User: What is the target, and where does the binder sit on it?

Model: It is a PIN family toxin from a toxin-antitoxin system of the Patescibacteria group. The binder, a nanobody, sits on a mostly helical surface where nonpolar and charged side chains mix. Every structure and stated effect on binding here comes from prediction, not from experiment.

User: Here is the target: MKTRVVFDTNILVSAIAFGGNPKVCLELAHQKQISAFTSKMILLELVRTLHKKFQWPEDEIQNAVHNITTAATVVIPQMKINVITQDPADNIILEAALESRADYIISGDKKHLLPLKTFQHIPIVSATKFLSALD

And the starting nanobody, numbered sequentially rather than by an antibody scheme: EVQLAESGGGLVEPGGSLRLSCAASGRISFLIEVGWGRQAPGKQRELVATIGFGGLTNYVDSVKGRFTISRDNAKNTVYLQMNSLKPEDTAVYYCNAEVITISGDLVESWGQGTQVTVSS

The first trial mutates the binder's phenylalanine 53 to glutamate and isoleucine 102 to tyrosine. What happens?

Model: It scores far below the start, with no reliable placement on the target. Originally, Phe53 in CDR2 rests on the target's Thr69, and Ile102 in CDR3 lies against its Glu58, Ile61 and Gln62. Added polarity may suit neither spot.

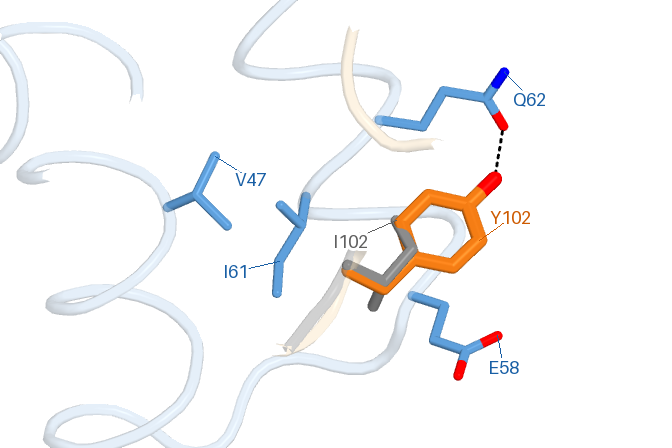
Isoleucine 102 to tyrosine near target Val47, Glu58, Ile61 and Gln62, with the old side chain gray, the new one orange and target residues blue. Each close-up shows one of several predicted models, with close polar atoms joined by dashes; only those that persist from model to model count as bonds in the text.

User: What about isoleucine 32 to asparagine with isoleucine 100 to threonine?

Model: Predicted binding is far weaker, and the pose is uncertain. Ile32 in CDR1 normally leans on the target's Lys40, while Ile100 in CDR3 covers its Leu43, Leu44 and Val47. Polar replacements probably match that greasy patch poorly.

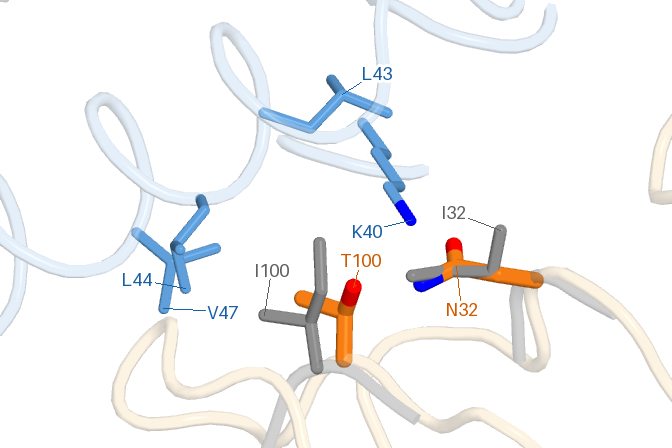
Isoleucine 32 to asparagine and isoleucine 100 to threonine, overlaid on the earlier pose, with target Lys40, Leu43, Leu44 and Val47.

User: And isoleucine 102 to phenylalanine with serine 103 to arginine?

Model: This trial scores below the start. Phe102 keeps the target's Glu58 but loses Ile61 and Gln62, while Arg103 touches the target's His51 as serine does. The binder's Ile28 also loses its backbone hydrogen bond to Gln62. The thinner contact may explain the drop.

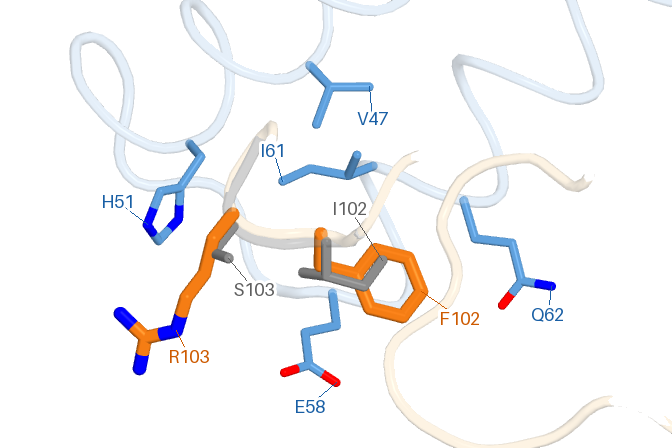
Isoleucine 102 to phenylalanine and serine 103 to arginine, with target Val47, His51, Glu58, Ile61 and Gln62.

User: Phenylalanine 30 to tyrosine, together with isoleucine 100 to methionine?

Model: The pair is predicted to bind much more weakly, without a dependable pose. Phe30 in CDR1 ordinarily nestles against the target's Leu43, Val65 and Thr69. A hydroxyl may be hard to bury there, or flexible methionine may fit the neighboring patch less well than isoleucine.

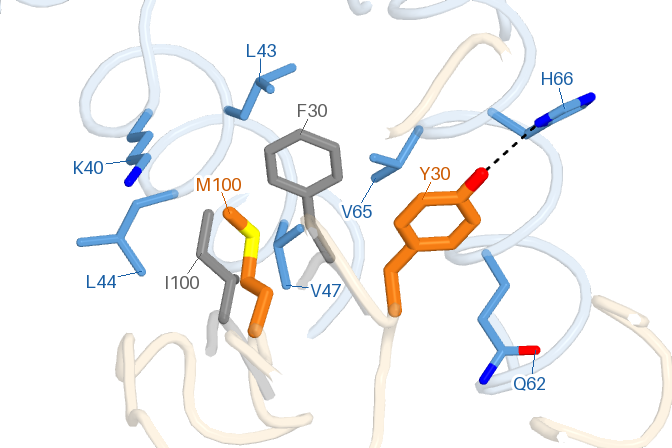
Phenylalanine 30 to tyrosine and isoleucine 100 to methionine, with target Lys40, Leu43, Leu44, Val47, Gln62, Val65 and His66.

User: How does serine 29 to proline fare with isoleucine 102 to valine?

Model: It falls far below the start, and no trustworthy pose emerges. Ser29 sits against the target's Val47. Proline could distort CDR1, while the shorter valine may not reach as far toward the target's Ile61.

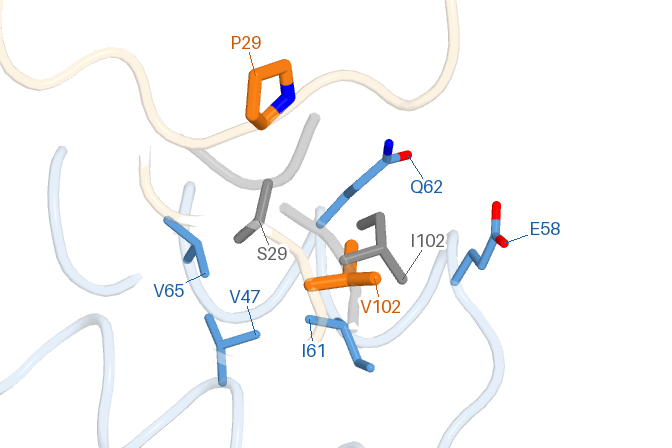
Serine 29 to proline and isoleucine 102 to valine, overlaid on the earlier pose, with target Val47, Glu58, Ile61, Gln62 and Val65.

User: Arginine 27 to lysine and isoleucine 28 to glycine?

Model: Far weaker binding is predicted, with the placement unresolved. In the start, these CDR1 residues supply a salt bridge to the target's Glu58 and the backbone bond to its Gln62. Lysine keeps the charge but lacks arginine's broad hydrogen-bonding tip, and glycine may loosen the loop.

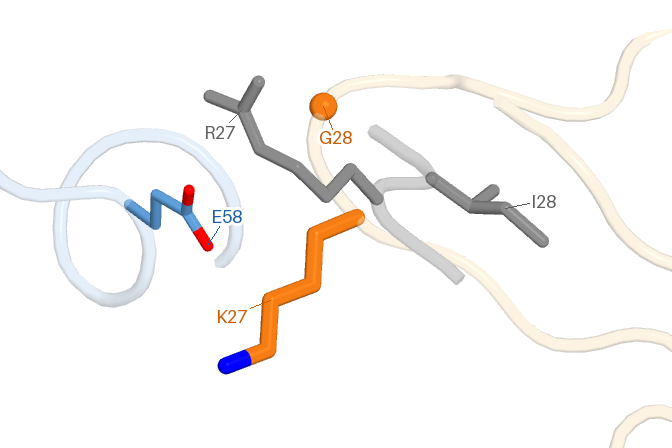
Arginine 27 to lysine and isoleucine 28 to glycine, overlaid on the earlier pose, with target Glu58.

User: Suppose the mutations are arginine 27 to asparagine and leucine 106 to glycine.

Model: That scores far below the start, again without a convincing pose. Neutral asparagine cannot form the salt bridge with the target's Glu58, and glycine removes the CDR3 side chain that covers its Leu44. Either loss could matter.

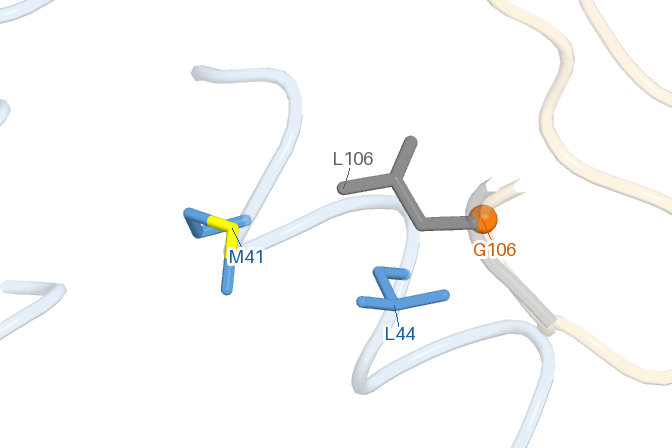
Leucine 106 to glycine, overlaid on the earlier pose, with target Met41 and Leu44.

User: What of glutamate 98 to aspartate with threonine 101 to phenylalanine?

Model: Predicted binding is much weaker, and the pose is unreliable. Glu98 in CDR3 forms a salt bridge with the target's Lys40, which the shorter aspartate may struggle to reach. Thr101 only grazes the target's Val47, and a ring there might crowd the loop.

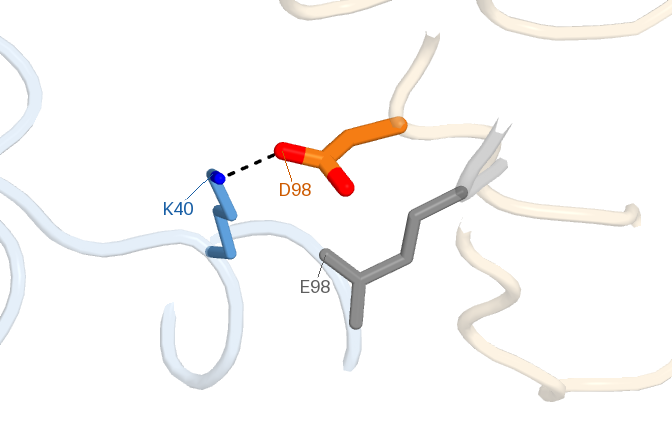
Glutamate 98 to aspartate, with target Lys40.

User: Isoleucine 32 to glutamine, plus isoleucine 102 to tyrosine?

Model: This lands far below the start, with no settled placement. Glutamine puts a polar group where Ile32 meets the target's Lys40, and tyrosine adds bulk and a hydroxyl near its Ile61. The two effects cannot be separated.

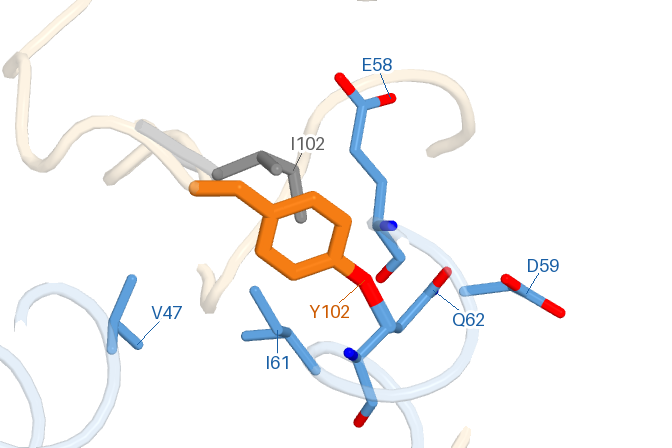
Isoleucine 102 to tyrosine, with target Val47, Glu58, Asp59, Ile61 and Gln62.

User: And aspartate 105 to glutamine with leucine 106 to glutamate?

Model: The variant is predicted to bind far more weakly, and its pose is in doubt. Asp105 in CDR3 merely brushes the target's Leu44, whereas Leu106 rests on it. A charge against that leucine is the likelier problem.

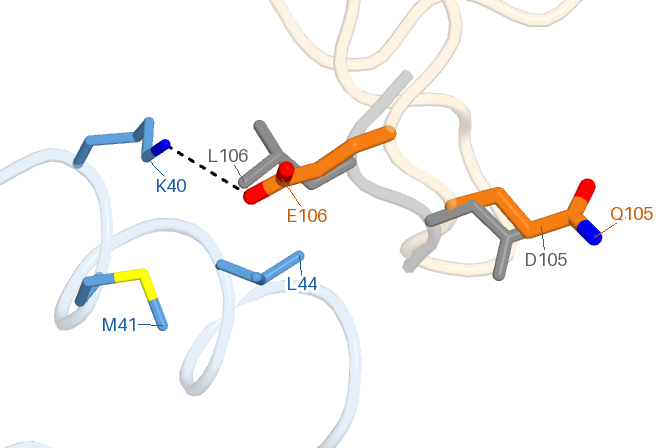
Aspartate 105 to glutamine and leucine 106 to glutamate, with target Lys40, Met41 and Leu44.

User: Serine 29 to alanine with isoleucine 102 to phenylalanine?

Model: This scores above the start and becomes the running best. Ala29 keeps the contact with the target's Val47, and Phe102 now spans its Glu58, Ile61 and Gln62, although the binder's Ile28 loses its hydrogen bond. Alanine plausibly suits a nonpolar neighbor better than serine. Phe102 also appears in the lower-scoring pair with Arg103, so its companion seems to matter.

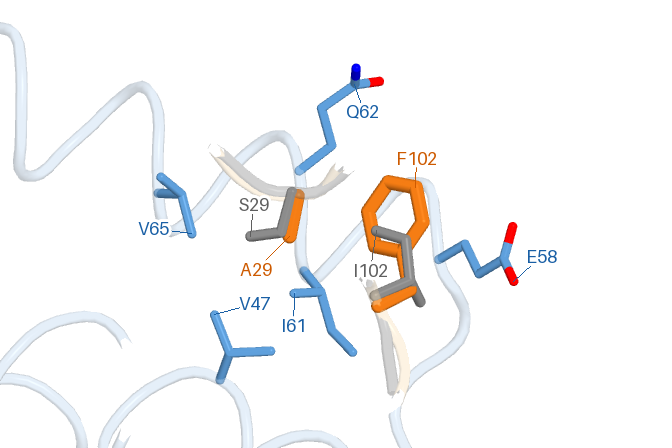
Serine 29 to alanine and isoleucine 102 to phenylalanine, with target Val47, Glu58, Ile61, Gln62 and Val65.

User: On that design, what do valine 34 to leucine and aspartate 105 to methionine do?

Model: They are predicted to tighten binding, and both carry forward into the running best. Position 34 in CDR1 has no lasting target contact either way, and Met105 skims the target's Leu44 just as aspartate does. The contacts do not explain the gain.

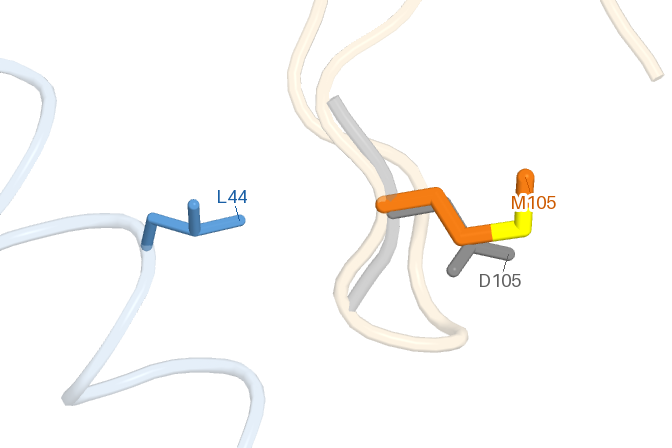
Aspartate 105 to methionine, with target Leu44.

User: Phenylalanine 53 to tyrosine and phenylalanine 102 to glycine?

Model: The result is far below the running best. Tyr53 keeps the target's Thr69 and adds its Val74, and the binder's Ser103 gains contact with the target's His51. But Gly102 gives up the ring's hold on Glu58, Ile61 and Gln62, leaving only glancing touches. That emptied space probably outweighs the additions.

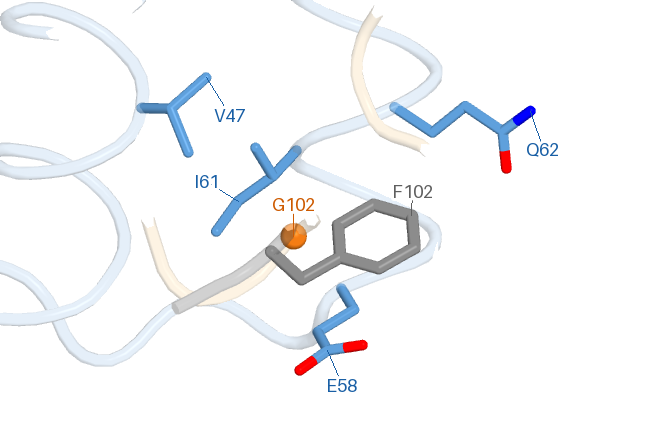
Phenylalanine 102 to glycine, with target Val47, Glu58, Ile61 and Gln62.

User: How about isoleucine 32 to valine with glycine 52 to serine?

Model: Tighter binding is predicted, making this the running best. Val32 still leans on the target's Lys40, and Ser52 in CDR2 lightly touches its Ile76, where glycine has no steady contact. The binder's Phe53 also gains the target's Val74, and Leu106 gains Lys40. The loops may settle more closely, though neither mutation can be credited alone.

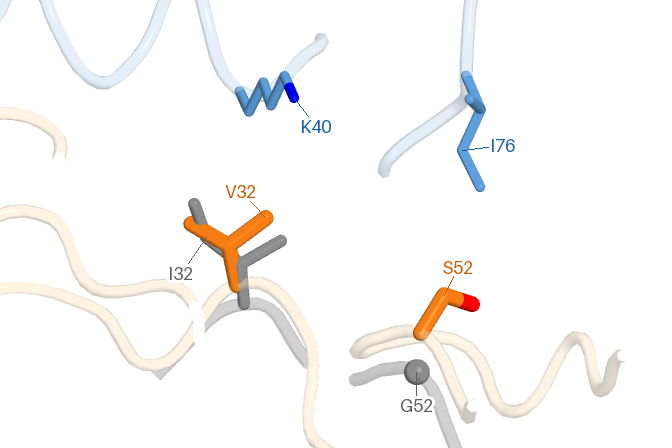
Isoleucine 32 to valine and glycine 52 to serine, with target Lys40 and Ile76.

User: Phenylalanine 30 to isoleucine and serine 103 to isoleucine?

Model: It scores below the running best. Ile30 retains the target's Val65 but loses Leu43 and Thr69. Ile103 presses more closely than serine on the target's His51, and the binder's Glu98 adds packing against its Lys40, but these apparently cannot make up for the missing ring.

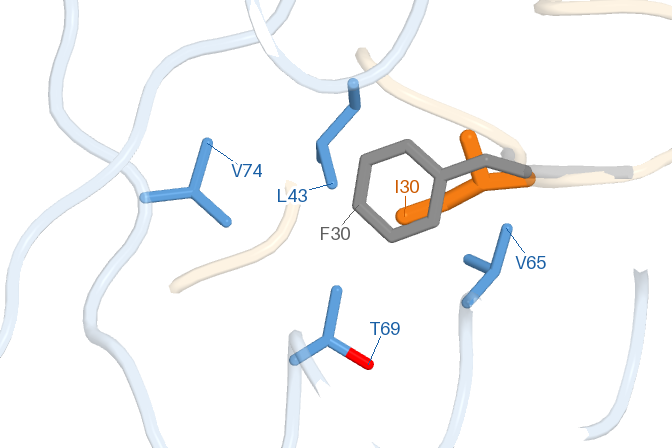
Phenylalanine 30 to isoleucine, with target Leu43, Val65, Thr69 and Val74.

User: Which design is best overall?

Model: The one carrying Ala29, Val32, Leu34, Ser52, Phe102 and Met105. It is predicted to bind far more tightly than the start, with a confidently modelled interface.

Its sequence is: EVQLAESGGGLVEPGGSLRLSCAASGRIAFLVELGWGRQAPGKQRELVATISFGGLTNYVDSVKGRFTISRDNAKNTVYLQMNSLKPEDTAVYYCNAEVITFSGMLVESWGQGTQVTVSS

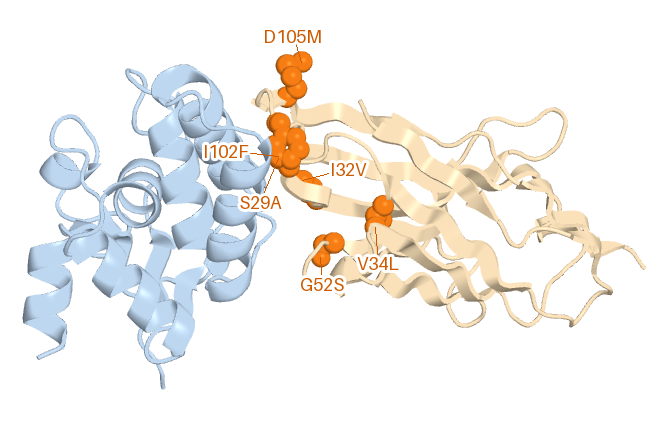
The final complex, with the target pale blue, the binder pale orange and side chains that differ from the start as orange spheres.

User: So what does this target want from a binder?

Model: The predictions favor a nonpolar core flanked by salt bridges. The binder's Phe30, Ile100 and Leu106 cover the target's Leu43, Leu44, Val47 and Val65, with Phe102 against Glu58, Ile61 and Gln62, and Phe53 on Thr69 and Val74. Small nonpolar residues suit binder positions 29 and 32. The binder's Arg27 and Glu98 pair with the target's Glu58 and Lys40, and the backbone of its Gly104 hydrogen-bonds to the target's Arg48.

Since the mutations all come in pairs, the cautions are inferences. The predictions disfavor polar replacements at binder positions 32, 100 and 106, shorter salt-bridge partners, proline at 29, larger residues at 103, and tyrosine or smaller side chains at 30 and 102.